A nanobody against a phage head-tail connector protein

The target was a phage head-tail connector protein from Bacillales.

Target sequence: MISNEILEDFKRRLRITHSSENEMITSLLEQSYADIQYKCGHFNLDENIRGKELVLERTRYLYHDAIEYFEERFVNQIHSLGIELSVNGSDDNDTSQLQT

Starting nanobody: QLQLVESGGGLVQAGGSMRLSCAASGFTSINEMGWHRQAPGKQRELVAKINSGGTYYDDSVKGRFTISRDNTKNTVYLQMNSLKVEDTAVYYCAAIDLSGGELYDYWGQGTQVTVSS

The predicted pose of the binder on its target:
Amino acid sequence: MISNEILEDFKRRLRITHSSENEMITSLLEQSYADIQYKCGHFNLDENIRGKELVLERTRYLYHDAIEYFEERFVNQIHSLGIELSVNGSDDNDTSQLQT
Amino acid sequence: QLQLVESGGGLVQAGGSMRLSCAASGFTSINEMGWHRQAPGKQRELVAKINSGGTYYDDSVKGRFTISRDNTKNTVYLQMNSLKVEDTAVYYCAAIDLSGGELYDYWGQGTQVTVSS
């Protein structure tokens, strides 16, 4: 779920001051959040700084129609988040884990 | 050197037309080009942009402004029709360059557009 706070953080990062793209940007943020969680595991955007940064950066690449360059550029950060979430997720039910 | 140079600004009467140009030099590949504007006392705002996914226009200019790009010259244009006094601003060219998988922002110096009643 993308909060208004996350949407406004993204807009500040890109210096977007209008609201005419808000629905489209929210959709891009939702896509990025789903993709990062698929690759790395479940996390809360409001509580995980590394996860939030990856979602915002993935969305920035999407916004500029450059998504094919995101994964290679952030491969180490994606891997690190996957390790972090697999360790933390062991306290819950069965979790998806990224293994090195 | 990497440069964005705007041209075409000036004084125009309301209802008139004006065409801005922005030439990008030193770039080998530009992912996105666009126009922003900043009116006195306001924040800089996106006016229009163009990339491989298409074009975008702010609601305040839809139907009046047209962005286009000449990829052979790395030049972007903004055709401004039916100009209003509230379109008065400094117009900045912007480019998003993709180098080594990293996105970089570049800005021109700006060109003044003044629309008189």
């Amino acid at each position: 779920m993308i909060s208004n706070e996350i949407l406004e953080d993204f807009k500040r990062r890109l210096r977007i001051t209008h609201s005419s793209e808000n629905e489209m940007i929210t959709s891009l943020l939702e896509q990025s959040y789903a993709d990062i969680q698929y690759k790395c595991g479940h996390f809360n955007l409001d509580e995980n700084i590394r996860g939030k940064e990856l979602v915002l950066e993935r969305t920035r690449y999407l916004y500029h129609d450059a998504i094919e360059y995101f994964e290679e550029r952030f491969v180490n950060q994606i891997h690190s988040l996957g390790i972090e979430l697999s360790v933390n997720g062991s306290d819950d039910n069965d979790t998806s884990q990224l293994q090195t | 050197q990497l440069q964005l140079v705007e041209s075409g600004g000036g004084l125009v009467q309301a209802g008139g037309s004006m065409r801005l140009s922005c030439a990008a030099s030193g770039f080998t590949s530009i992912n996105e080009m666009g126009w922003h504007r900043q009116a006195p006392g306001k924040q800089r705002e996106l006016v229009a942009k163009i990339n491989s996914g298409g074009t975008y226009y702010d609601d305040s200019v839809k139907g009046r402004f047209t962005i286009s790009r000449d990829n052979t010259k790395n030049t972007v244009y903004l055709q401004m029709n039916s100009l209003k006094v509230e379109d008065t601003a400094v117009y900045y060219c912007a480019a998003i360059d993709l180098s080594g998988g990293e996105l970089y922002d570049y800005w021109g110096q700006g060109t003044q557009v003044t629309v008189s009643s």

The site combined the target's helical residues M24, R60, Y61, Y63, H64, A66, Y69, E72 and R73 with its loop residues R15 to H18, S20, E21 and D65. Numbering runs sequentially along each chain, with no antibody scheme. Every verdict on binding came from a computed assessment of a predicted structure, and nothing was measured.

The starting nanobody served as the first lead. Its CDR1 lay against target H64, its CDR2 reached from S20 and E21 to Y63 and D65, and its CDR3 covered the stretch from R60 to R73. Each mutant was built on the current lead and compared with it.

N31R, in CDR1, was predicted to bind better. Asparagine had hydrogen-bonded to the backbone of target H64, whereas arginine bonded to the backbone of D65 and formed a salt bridge with E68. Its reach and charge probably suited this acidic patch. Elsewhere, binder K49 gained a salt bridge with target E21, and binder E32 lost its hydrogen bond to H64. The substitution was kept.

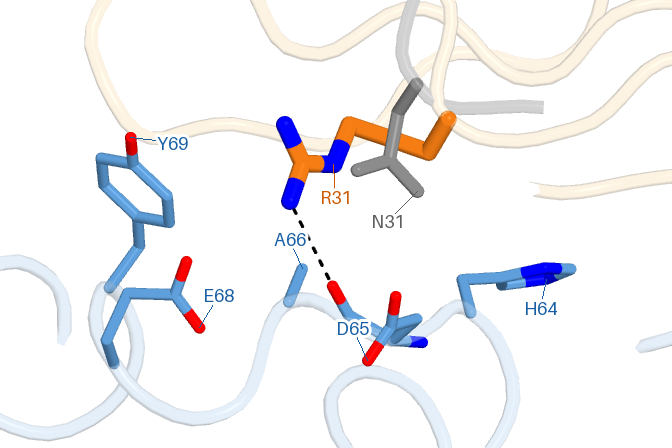
N31R near target H64, D65 and E68, with the old side chain gray, the new one orange and target residues blue. Each close-up shows one of several predicted models, with close polar atoms joined by dashes; a bond that most other predictions lack is treated as absent in the text.

L103Y, in CDR3, was predicted to bind far worse. Leucine had nestled among target R60, Y61, H64 and A66, and with tyrosine the nanobody could not be placed reliably. The larger, rigid ring may not have fitted there.

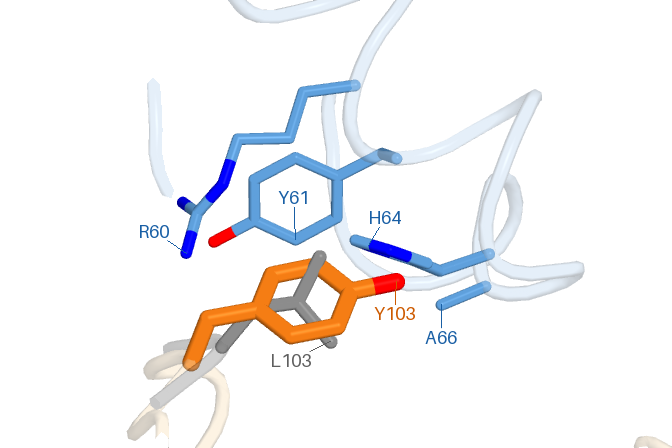
L103Y among target R60, Y61, H64 and A66.

With E102P, next door, predicted binding was worse. Proline still rested against target R73 but could not replace glutamate's salt bridge to it. Binder G101 also lost its backbone hydrogen bond to target Y61, perhaps because proline constrained the loop.

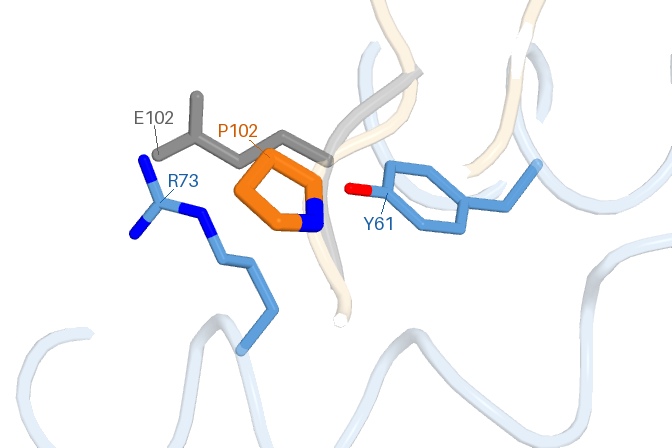
E102P beside target Y61 and R73.

R31Y gave a mutant predicted to bind far worse. No dependable model of the complex emerged, so tyrosine's contacts were unknown. Giving up arginine's links to target D65 and E68 was a plausible cause, though lost charge alone seemed insufficient, since the neutral asparagine had allowed a defined interface.

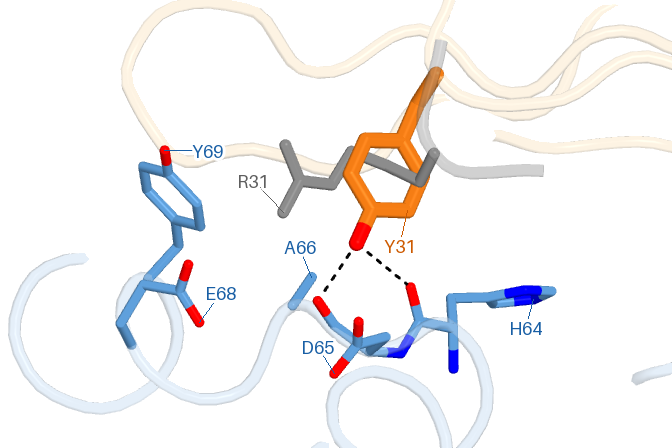
R31Y near target H64, D65 and E68.

L103R was predicted to bind far worse. Leucine's packing gave way to an uncertain placement of the whole nanobody. A long, positively charged side chain probably suited neither the available space nor the nearby target R60.

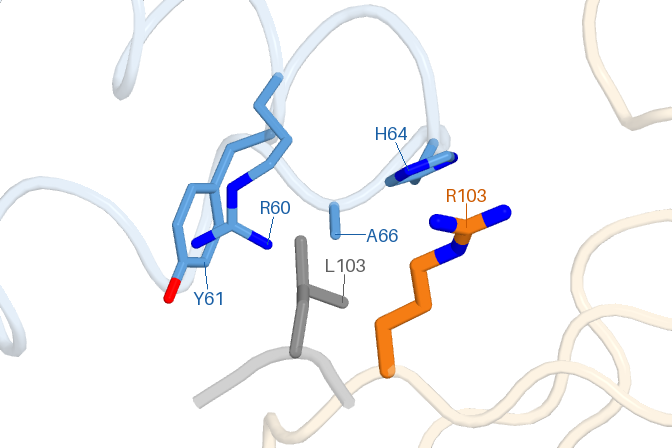
L103R among target R60, Y61, H64 and A66.

In CDR2, K49W made predicted binding worse. Lysine had supplied a salt bridge to target E21 and a hydrogen bond to Y63, while tryptophan found no lasting partner. New hydrogen bonds from binder E32 to target H64 and from the binder's L103 backbone to target Y61 apparently did not compensate.

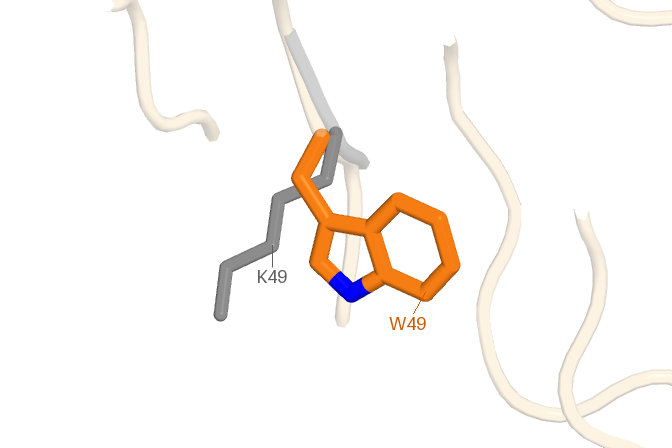
K49W, with the old binder laid onto the new pose and no target residue close enough to draw.

The CDR3 mutant G101W was predicted to bind better. The backbone hydrogen bond to target Y61 survived, and the new ring lay against Y69, E72 and R73, probably helping by covering surface that glycine had left open. Binder R31 also gained a hydrogen bond to the target's H64 backbone, and the backbone of binder L103 gained one to Y61. The current lead became N31R/G101W.

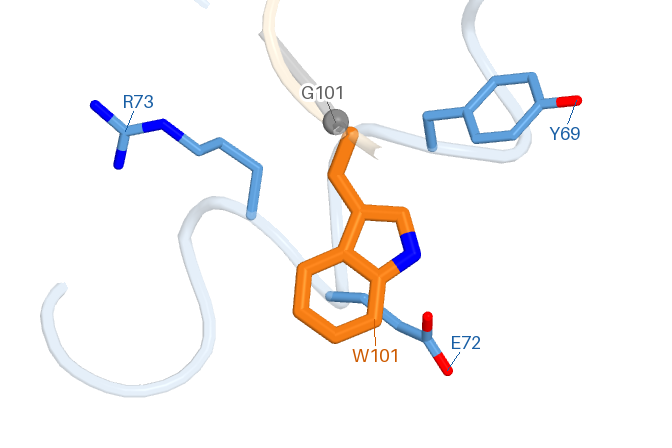
G101W beside target Y69, E72 and R73.

I96L, also in CDR3, was predicted to bind far worse. Both isomers touched target H64, but binder L103 and R31 each lost a contact with that histidine, and binder Y56 moved from target E21 to H18. Shifting one branch point seemed to disturb the surrounding fit, although the contacts only partly explained so large a drop.

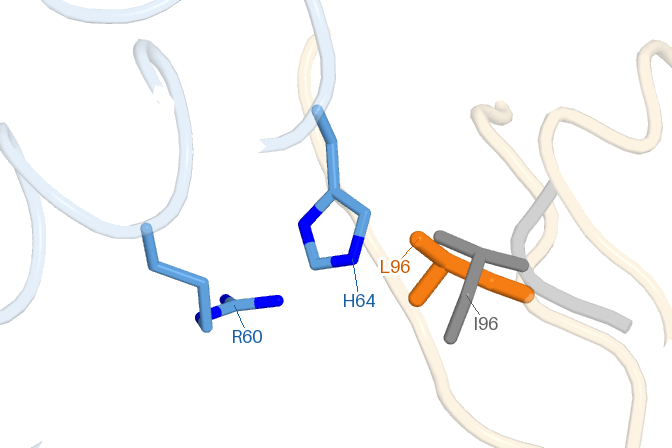
I96L beside target R60 and H64.

Y57R, in CDR2, left predicted binding about the same. Tyrosine had only grazed target H18, and arginine made no persistent contact, suggesting a peripheral position. Binder R31 lost its bond to the target's H64 backbone at no evident cost. The substitution was not kept.

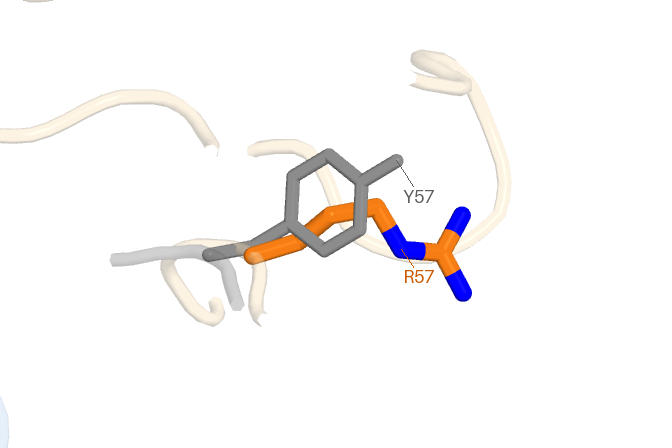
Y57R, with no target residue close enough to draw.

L103Y, now made alongside W101, was again predicted to bind far worse. Leucine had contacted target R60, Y61, H64 and A66, with a backbone hydrogen bond to Y61, but the mutant had no trustworthy binding orientation. The added packing at 101 did not rescue tyrosine.

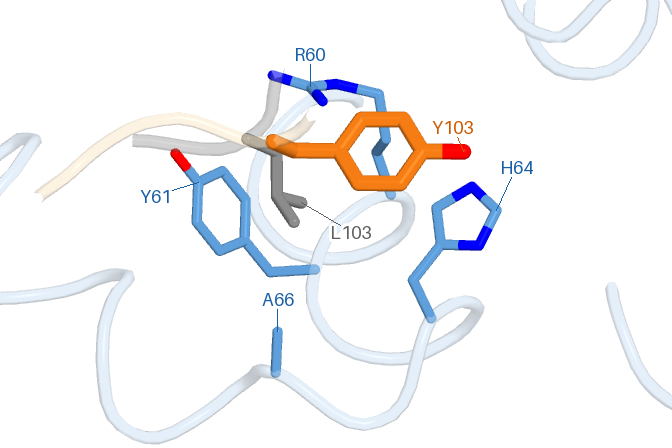
L103Y in the W101 background, among target R60, Y61, H64 and A66.

For K49F, the prediction was far worse binding. Phenylalanine held no stable contact in place of lysine's bonds to target E21 and Y63, and the nanobody shifted on the target. The two aromatic substitutions together suggested that this position needed lysine's charged, hydrogen-bonding tip.

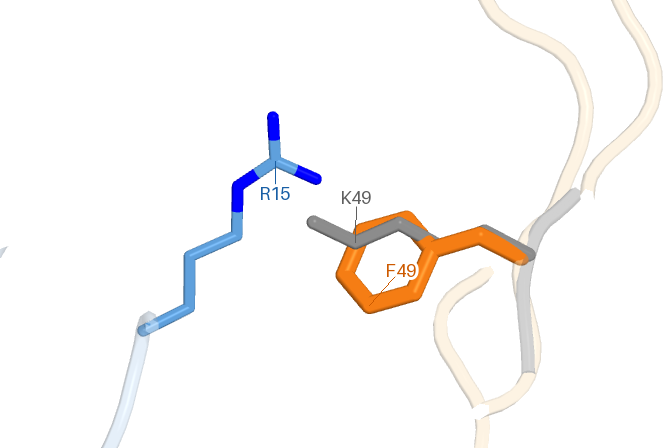
K49F near target R15, with the old binder laid onto the new pose.

Y56E, in CDR2, was predicted to bind about as well as the current lead. Tyrosine had leaned on target E21, while glutamate touched both H18 and E21 and hydrogen-bonded to S20. Placing a negative charge near E21 may have cancelled those gains. Tyrosine stayed.

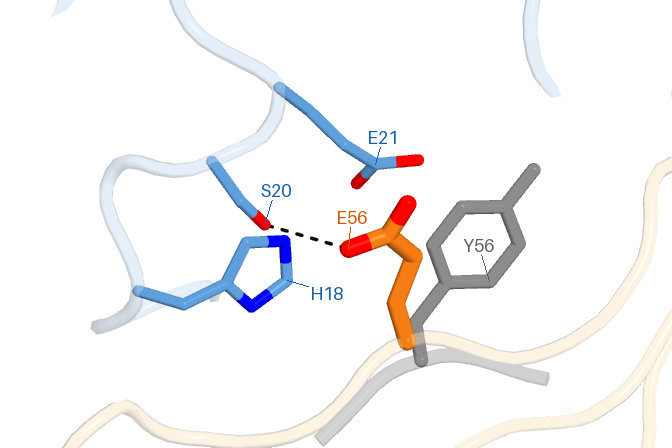
Y56E beside target H18, S20 and E21.

E102A was predicted to bind worse. Alanine merely brushed target Y61 and R73, where glutamate had lain against R73 and paired with its charge. Since proline had also removed that salt bridge, its loss was the likeliest common cause.

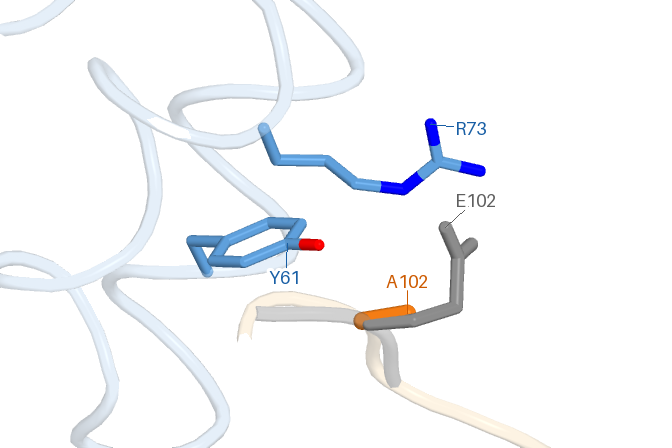
E102A beside target Y61 and R73.

With G53R, in CDR2, the nanobody was predicted to bind better. Glycine had made no consistent contact in the current lead. Arginine formed a salt bridge with target E21, lay along M24 and Y63, and hydrogen-bonded to the Y63 backbone, apparently using both its nonpolar stem and its charged tip. Nearby, binder S52 gained a hydrogen bond to target D65, and binder Y56 gained one to E21 along with packing against H18. The current lead became N31R/G53R/G101W.

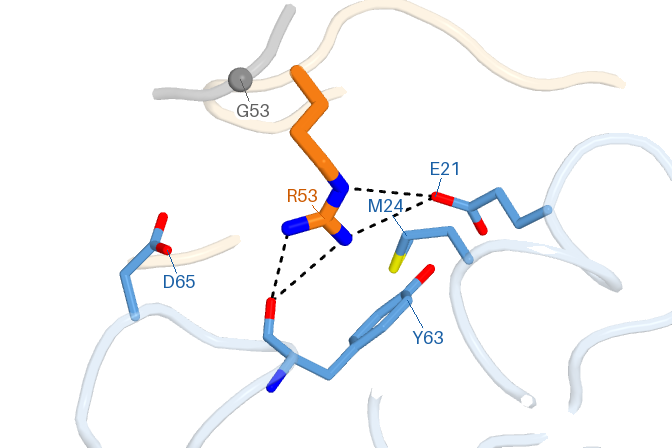
G53R among target E21, M24, Y63 and D65.

R53L made predicted binding far worse. Leucine maintained none of arginine's contacts, even those with target M24 and Y63, so nonpolar character alone seemed inadequate. Binder Y56 also lost its hydrogen bond to target E21, and binder H36 came away from target R15.

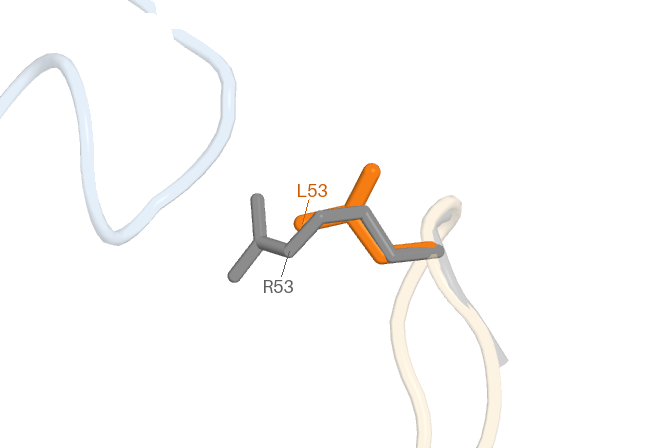
R53L, with the old binder laid onto the new pose and no target residue close enough to draw.

W101L was predicted to bind better. Leucine preserved the backbone hydrogen bond to target Y61 and the packing against Y69, E72 and R73, so this surface evidently did not require an aromatic ring. The unchanged contacts did not explain the gain. L101 entered the current lead.

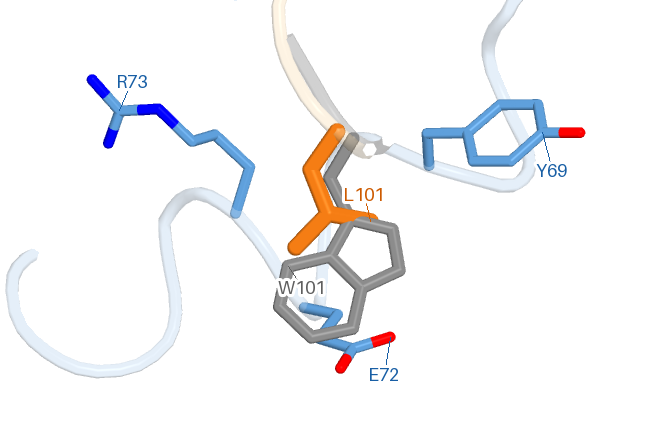
W101L beside target Y69, E72 and R73.

The L103A mutant was predicted to bind far worse. Leucine had touched target R60, Y61 and H64, but alanine reached only H64, and the nanobody moved. Binder R31 and E32 lost their packing against H64, and binder R53 lost its salt bridge to target E21. New contacts, including a salt bridge from R31 to target E68, did not make up the difference. With smaller, larger and charged replacements all disfavored, leucine appeared to be a closely fitted anchor.

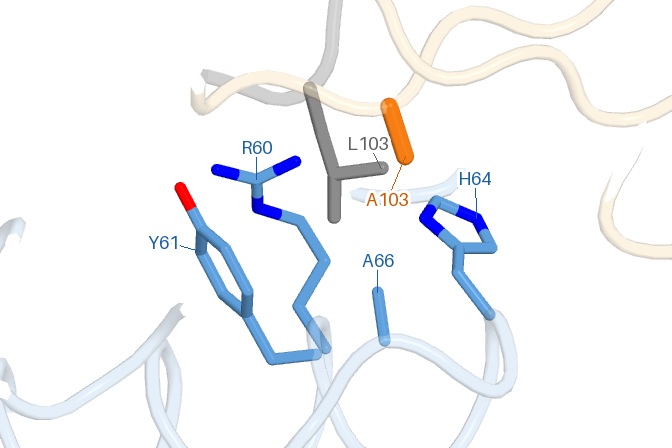
L103A among target R60, Y61, H64 and A66.

The best design overall was N31R/G53R/G101L. It was predicted to bind far better than the starting nanobody, and its interface was modelled with confidence.

Final sequence: QLQLVESGGGLVQAGGSMRLSCAASGFTSIREMGWHRQAPGKQRELVAKINSRGTYYDDSVKGRFTISRDNTKNTVYLQMNSLKVEDTAVYYCAAIDLSGLELYDYWGQGTQVTVSS

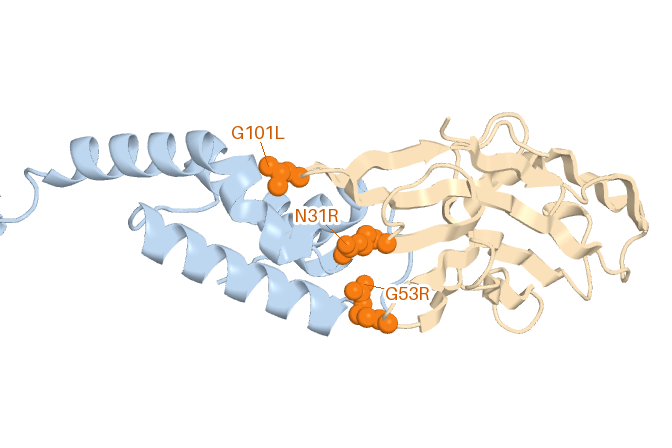
The final complex, with the target pale blue, the binder pale orange and side chains that differ from the start as orange spheres.

The predictions favored a binder whose CDR3 set aliphatic side chains against the target's helical surface: L103 against R60, Y61 and H64, I96 against H64, and L101 against Y69, E72 and R73. At 101, leucine was preferred to tryptophan, and tryptophan to glycine.

Around that center, they favored complementary charges, with binder K49 and R53 both engaging target E21 and Y63, and binder E102 paired with target R73. Arginine was also preferred at 31, although in the final model it touched target H64 and bonded to the D65 backbone without the E68 salt bridge. Binder positions 56 and 57 each tolerated the one substitution tried. The changes to avoid, according to the predictions, were resizing or charging L103, moving the branch of I96, placing aromatic rings at 31 or 49, putting leucine at 53, and removing the acid at 102.